# Mutations at the interface of a minibinder for a rice Dicer domain

The target is the Dicer dsRNA-binding fold domain of Endoribonuclease Dicer homolog 1 from Oryza sativa subsp. japonica.

Target sequence: AVGLIHFYCSQLPSDRYSILHPEFIMQKYEKPGGSVEYSCKLQLPCNAPFEKLEGPICSSIRLAQQAVCLAACKKLHEMGAFTDTLLPDRGSGEGE

Starting minibinder sequence: SNISDAEADYIADVADTLMDSFVAIMTTIPSVKEANKRYYKVVKRVRKAVAGFKALAAFTDKILKIIEENGKIALSELIDLEYNFVLDVLNS

In silico complex, binder last:
């Protein structure tokens, strides 16, 4: 799902000399007993339908990133940003 | 919670492979039928590669079953399958 979020951001309207991309902020939590957990915060470009999403707590950095990206993909699909054949509407949320 | 870092990395790699392949195929092959035929072959290859990892084998079997029964898999279905799979792994 990380690649799908990158793909989505790359399709957003931008300066023709730049490609918009997501940002990931990894948070680390130390638990009693010495185990470590993570959560990943996703930030999308300002012209995306939403800007931020926090992912669930995970035992793995890689899975934390996957989880937040999949949650974002679900939200983007619910908001009409994707079709089931994966072509984002170009600059329109109006369903044209 | 009992998953090793190496197993988590492998699961993430497989999830990325399956989603990235879906994106590449669906954005380059204009026929929905032909795109789903191509994706089915990719998933079949991944299924063989993960045969020794029961959770990944079961996950890829779910994708294959949807395509076999419906002739296609929707992006929303793949997103839901991957999300639920990752959450199940995290909660185990």
């Amino acid at each position: 799902a990380v690649g799908l979020i990158h793909f989505y951001c790359s399709q957003l309207p931008s300066d023709r000399y730049s490609i918009l991309h997501p940002e990931f902020i990894m948070q680390k939590y130390e638990k009693p007993g010495g185990s470590v957990e993570y959560s990943c915060k996703l930030q999308l470009p300002c012209n995306a339908p939403f800007e931020k999403l926090e992912g669930p707590i995970c035992s793995s950095i890689r899975l934390a990133q996957q989880a937040v990206c999949l949650a974002a993909c679900k939200k983007l699909h619910e908001m009409g940003a994707f079709t089931d054949t994966l072509l984002p509407d170009r600059g329109s949320g109006e369903g044209e | 919670s009992n998953i090793s870092d190496a197993e988590a990395d492998y699961i993430a790699d497989v999830a990325d492979t399956l989603m990235d392949s879906f994106v590449a195929i669906m954005t380059t092959i204009p026929s929905v039928k032909e795109a789903n035929k191509r994706y089915y072959k990719v998933v079949k290859r991944v299924r063989k590669a993960v045969a020794g990892f029961k959770a990944l084998a079961a996950f890829t079997d779910k994708i294959l079953k949807i395509i076999e029964e419906n002739g296609k898999i929707a992006l929303s279905e793949l997103i839901d399958l991957e999300y639920n799979f990752v959450l199940d792994v995290l909660n185990s």

Every structure and outcome described here reflects how a prediction model sees the interface, and none is a laboratory measurement.

## Helix 4 and the loop leading into it

The binder mutation A74R scores about level with the starting design, which remains the parent sequence, the best so far and the basis for new mutations. In the loop before helix 4, arginine rests against target D84 just as alanine does. The opposite charges form no salt bridge, which may be why the longer side chain adds nothing.

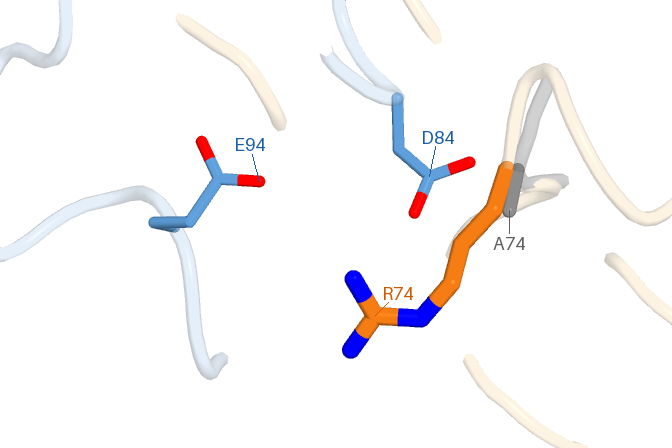
A74R near target D84 and E94, with the old side chain in gray, the new one in orange and target residues in blue. Dashes in these pictures mark polar contacts in a single prediction; the text counts only contacts that most of the models share.

L75R is predicted to destabilize the complex severely and is discarded. On helix 4, leucine nestles against target L4, F82, D84 and L86. Arginine keeps the backbone hydrogen bond with target D84 and adds one to the backbone of target T83, but it brings a charge among nonpolar side chains, a likely cost. Farther away, binder D16 loses its hydrogen bond to target A1.

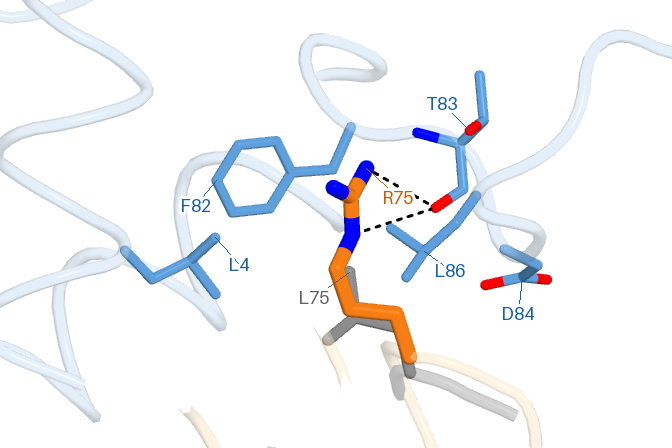
L75R with target L4, F82, T83, D84 and L86.

D80T leaves the predicted stability essentially unchanged and is not kept. The aspartate on helix 4 forms a salt bridge with target K74, whereas threonine has no lasting contact with the target. The bridge appears dispensable, although a new one between binder K72 and target D89 could offset its loss.

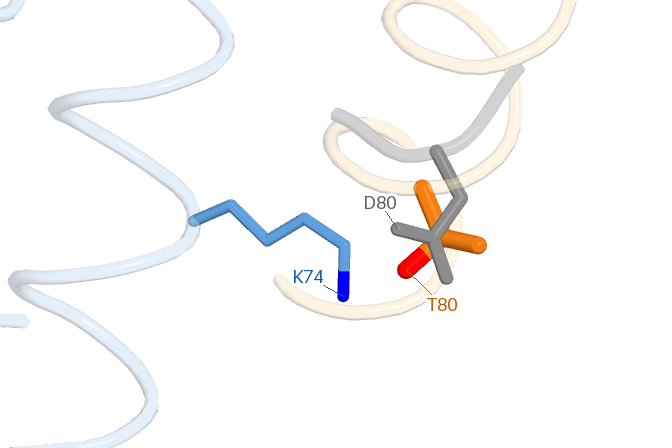
D80T with target K74.

The calculation is similarly indifferent to Y83D, so the parent sequence stands. Tyrosine on helix 4 lies across target L70, A71 and K74. Aspartate still touches target L70 and forms a salt bridge with target K74, suggesting a roughly even trade of nonpolar contact for charge pairing.

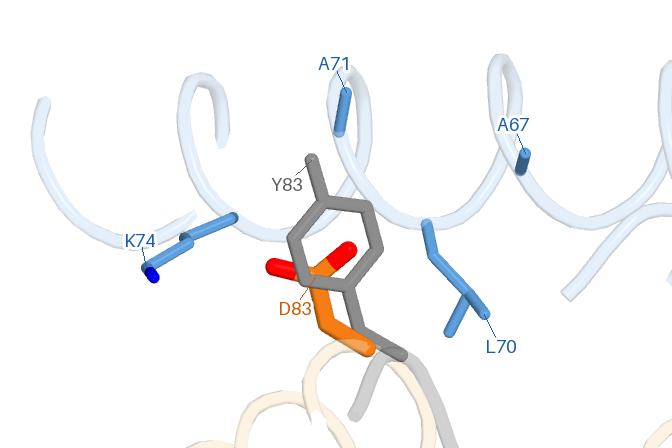
Y83D with target A67, L70, A71 and K74.

## Sites across the helices and loops

I3L+D16E+K41R+A57V scores on a par with the parent sequence and is set aside. On helix 1, E16 gives up the aspartate's salt bridge with target R62 and extends its hydrogen bonding from the backbone of target A1 to that of V2 and G3. Binder L3 grazes target S59 and L63, while R41 and V57, on binder helices 2 and 3, make no steady contact. The individual effects cannot be separated here.

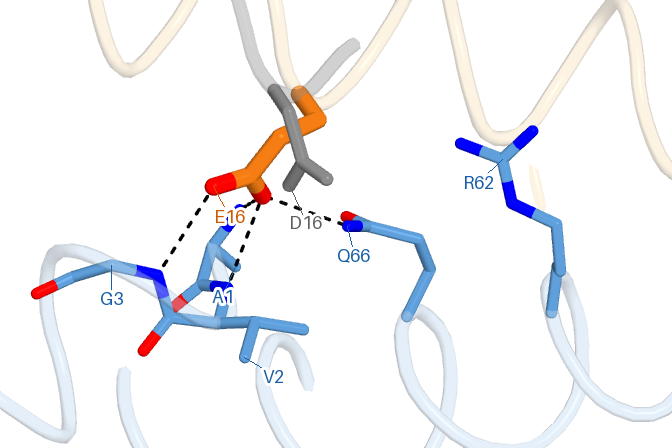
D16E with target A1, V2, G3, R62 and Q66.

A74S is expected to bind about as well as the parent sequence and is not adopted. Alanine's contact with target D84 gives way to a faint touch between serine and target L87. Together with the arginine result, this suggests that little depends on this loop side chain.

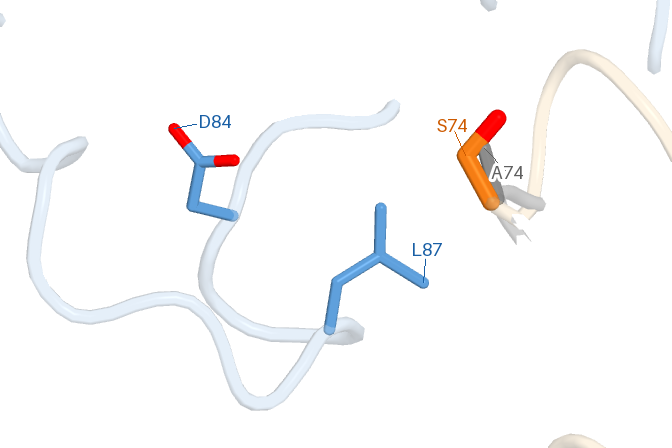
A74S with target D84 and L87.

A49E is neutral in the calculation, and the parent sequence is retained. Neither alanine nor glutamate at this helix 2 position engages the target consistently, so the added charge presumably has nothing across the interface to act on.

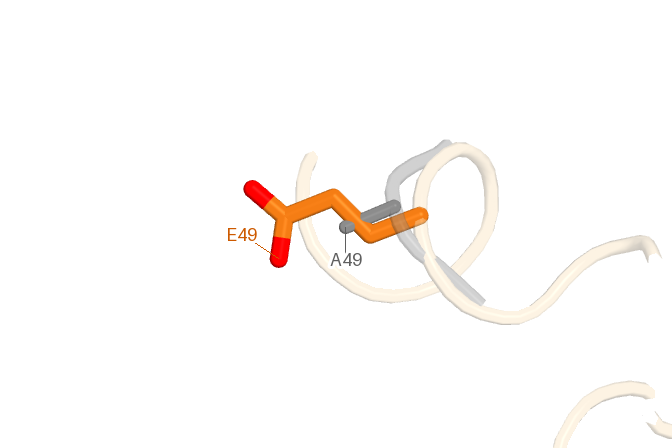
A49E, with no target residue close enough to be drawn.

D80Q neither raises nor lowers the predicted stability appreciably and is dropped. Glutamine replaces the salt bridge to target K74 with a hydrogen bond to the same lysine. A charged partner, a neutral partner and no partner thus fare alike, implying that the pairing contributes little, as is common for salt bridges that compete with water.

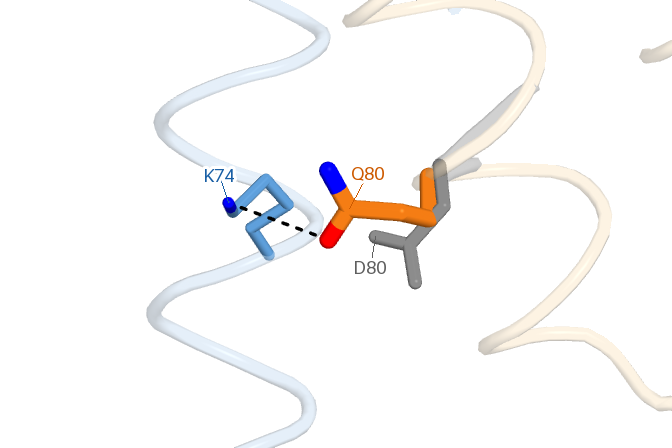
D80Q with target K74.

## The target-facing sides of helices 1 and 4

D16E alone scores slightly above the parent sequence and is carried forward. Aspartate hydrogen bonds to target Q66 and the backbone of target A1, and pairs with target R62. Glutamate gives up that salt bridge, keeps the hydrogen bonds, adds others to the backbone of target V2 and G3, and leans on target V2. Its extra methylene probably lets the carboxylate reach the start of that target helix, where free backbone NH groups suit a negative charge. Binder D9 also gains a hydrogen bond to target S60.

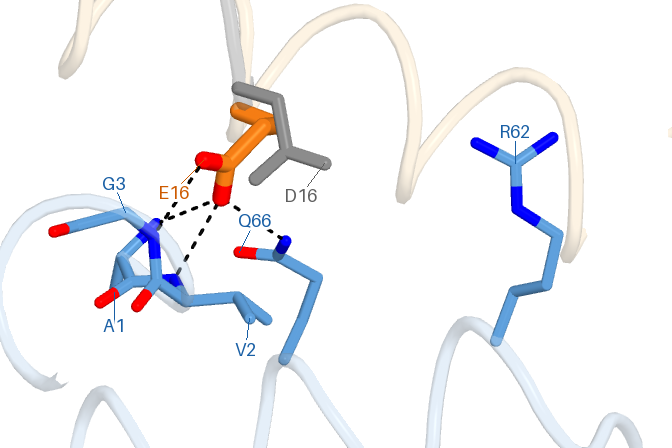
D16E with target A1, V2, G3, R62 and Q66.

D13L+M26D+D80Q+Y83W scores about the same as the new parent sequence and is not kept. On helix 1, L13 touches target R62 without the former salt bridge, and position 26, previously unengaged, hydrogen bonds to the backbone of target L86. On helix 4, Q80 again hydrogen bonds to target K74, and W83 reaches target P56 and A67 while leaving target L70. Gains and losses may cancel.

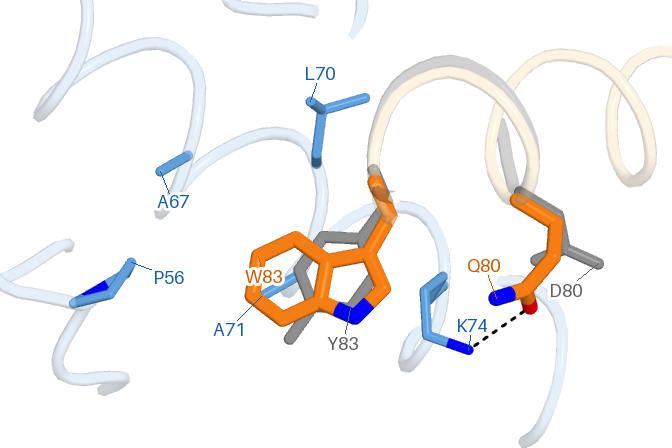
Y83W+D80Q with target P56, A67, L70, A71 and K74.

I3N+Y83F+V86W+V89Y is strongly disfavored by the calculation and is rejected. Binder N3 has no steady contact, and F83 preserves the tyrosine's contacts. On helix 4, W86 exchanges target L63 for P56, while Y89 settles against target L63, which valine only brushes. Binder A12 loses contact with target R62 and L63. The added aromatic bulk may disturb the seating of helix 1, but no single mutation can be blamed.

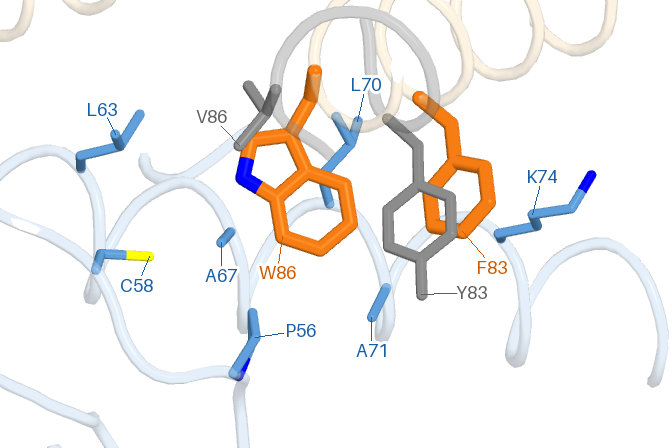
V86W+Y83F with target P56, C58, L63, A67, L70, A71 and K74.

With D9E, predicted binding stays where it is, as does the parent sequence. Glutamate on helix 1 retains the aspartate's hydrogen bond to target S60 and its contact with target R62, and adds a salt bridge to that arginine. Binder A12 and V86 both lose touch with target L63, possibly offsetting the new interaction.

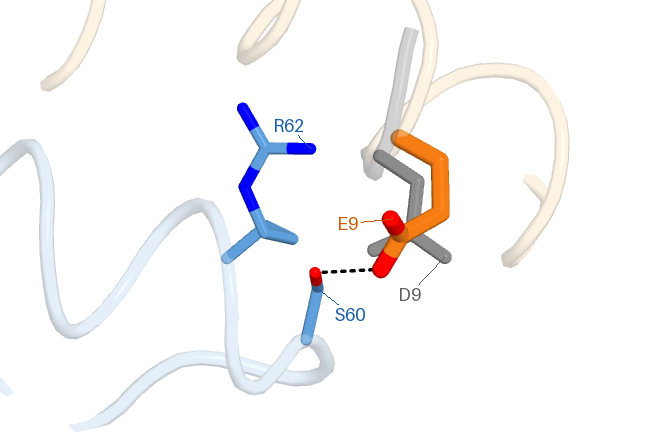
D9E with target S60 and R62.

T27I also scores level with the parent sequence and is left behind. Threonine on helix 1 only skims target L87, whereas isoleucine sits against target F7 and L86. The nonpolar match looks suitable, but binder Y83 loses target K74 and binder V86 loses target L70, so contact may simply be redistributed.

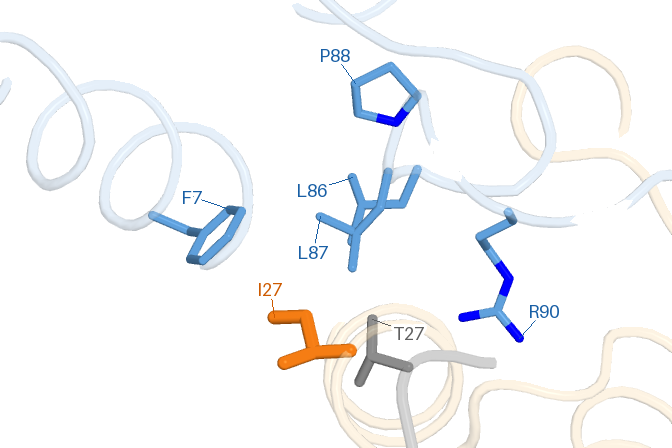
T27I with target F7, L86, L87, P88 and R90.

## The binder's N-terminal end

S1L is expected to be a weaker binder and is not retained. Serine at the tip of the chain has no stable partner, while leucine lies against target E37. No contact is lost elsewhere, so the contacts do not explain the decline.

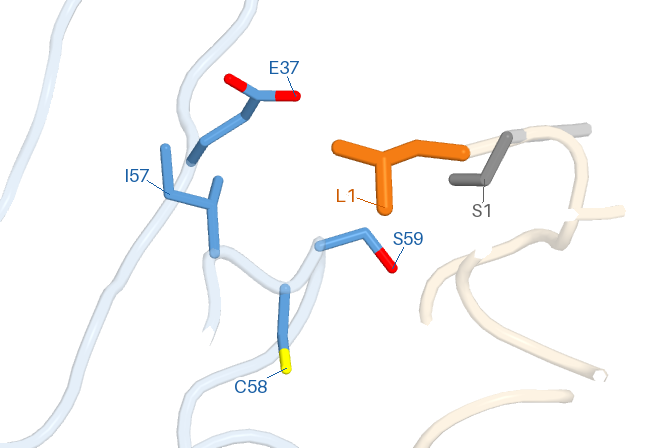
S1L with target E37, I57, C58 and S59.

D5E is predicted to stabilize the complex and joins D16E in the parent sequence. Aspartate near the start of helix 1 scarcely reaches target S59, while glutamate rests on target S60. Since the charge is unchanged, the benefit probably comes from longer reach toward this target loop. It appears even though binder V86 loses contact with target A67.

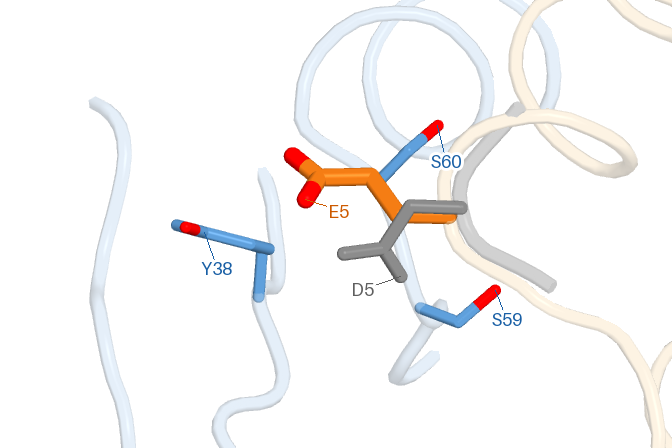
D5E with target Y38, S59 and S60.

## Helix 4 and neighboring surfaces

M19Y+V23I+S76Y+I79E scores far below the parent sequence and is discarded. On helix 1, Y19 spreads from target L4 to A1 and L70, and I23 stays against target L86. On helix 4, Y76 loses serine's hydrogen bonds to target D84 and most of its contact with target H77, while E79 puts a charge where isoleucine meets target C73 and K74. Binder E16 also loses its hydrogen bonds to target A1 and V2. Any of these changes could contribute.

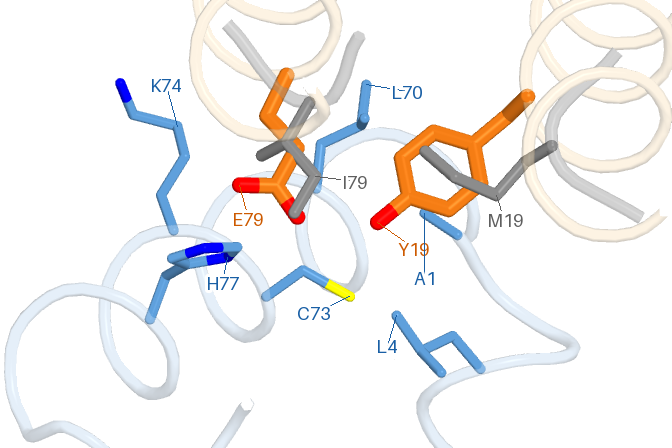
I79E+M19Y with target A1, L4, L70, C73, K74 and H77.

A74S, now made on the parent sequence containing E5 and E16, again makes no appreciable difference to the calculation and is not taken up. This time serine keeps alanine's contact with target D84. The outcome is similar with or without that contact, consistent with a tolerant position.

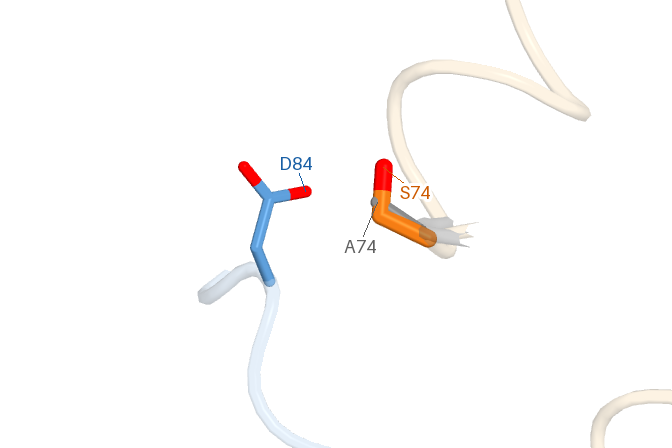
A74S with target D84.

L90S is predicted to leave the complex about as stable as before, and the parent sequence holds. Leucine near the end of helix 4 contacts target P56 and C58. Serine keeps target C58 and hydrogen bonds to target S59 through both backbone and side chain. The binder shifts, however, separating its E5 and D9 from target S60, so the new bonds seem to replace older interactions.

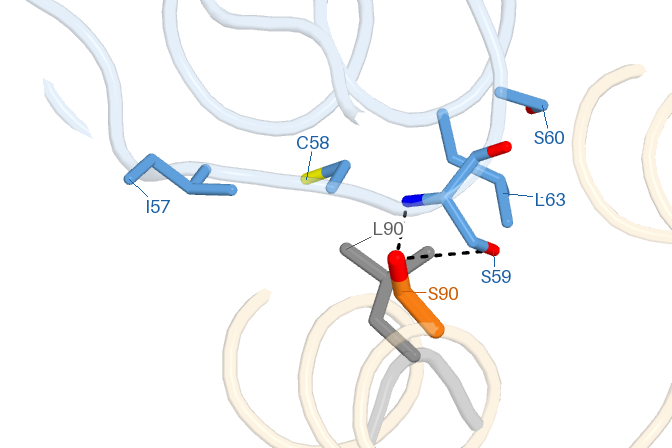
L90S with target I57, C58, S59, S60 and L63, the old binder overlaid on the new pose.

I3L+I66T+A74S+Y83L is slightly favored by the calculation, and all four mutations are kept. Binder L3 makes a backbone hydrogen bond to target S59, which isoleucine only grazes, and T66 on helix 3 has no steady contact. Binder S74 remains against target D84, L83 covers target L70, A71 and K74 as tyrosine does, and binder V86 regains target A67. A74S is neutral alone, and the gain cannot be assigned to any one mutation.

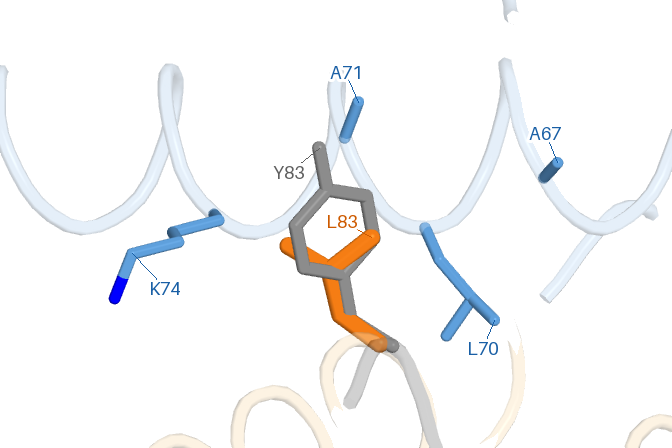
Y83L with target A67, L70, A71 and K74.

## The interface as a whole

The best design carries I3L+D5E+D16E+I66T+A74S+Y83L. It scores far above the starting design, and its interface is predicted with confidence.

Final sequence: SNLSEAEADYIADVAETLMDSFVAIMTTIPSVKEANKRYYKVVKRVRKAVAGFKALAAFTDKILKTIEENGKISLSELIDLELNFVLDVLNS

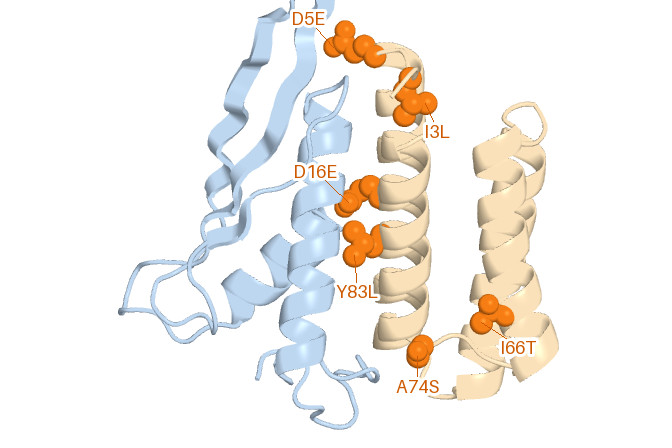
The final complex, with the target in pale blue, the binder in pale orange and side chains that differ from the start as orange spheres.

The predictions favor a binder that engages this target through helices 1 and 4. On helix 1 they prefer glutamate to aspartate at position 5, beside target S60, and slightly so at position 16, which meets the backbone of target A1, V2 and G3. The same lengthening at position 9 brings nothing. Binder A8, I11 and A12 provide nonpolar contact around target R62 and L63, though alternatives there are untested.

On helix 4, the favored arrangement has leucine at position 75 against target L4, F82 and L86, a small hydrogen-bonding serine at 76 beside target D84, and aliphatic side chains at 79, 83 and 86 along the target helix from L63 to K74. The evidence is most direct for position 75, since 76, 79 and 86 change only in combinations. Binder positions 74, 80, 83 and 90 tolerate quite different side chains, and salt bridges to target R62 or K74 show no consistent advantage.

The predictions argue against arginine in the nonpolar site at binder position 75 and leucine at position 1. They also disfavor the combinations that put large aromatics at 86 and 89, or tyrosines at 19 and 76 with a charge at 79. A new contact is best weighed against what the rest of the interface gives up to make it.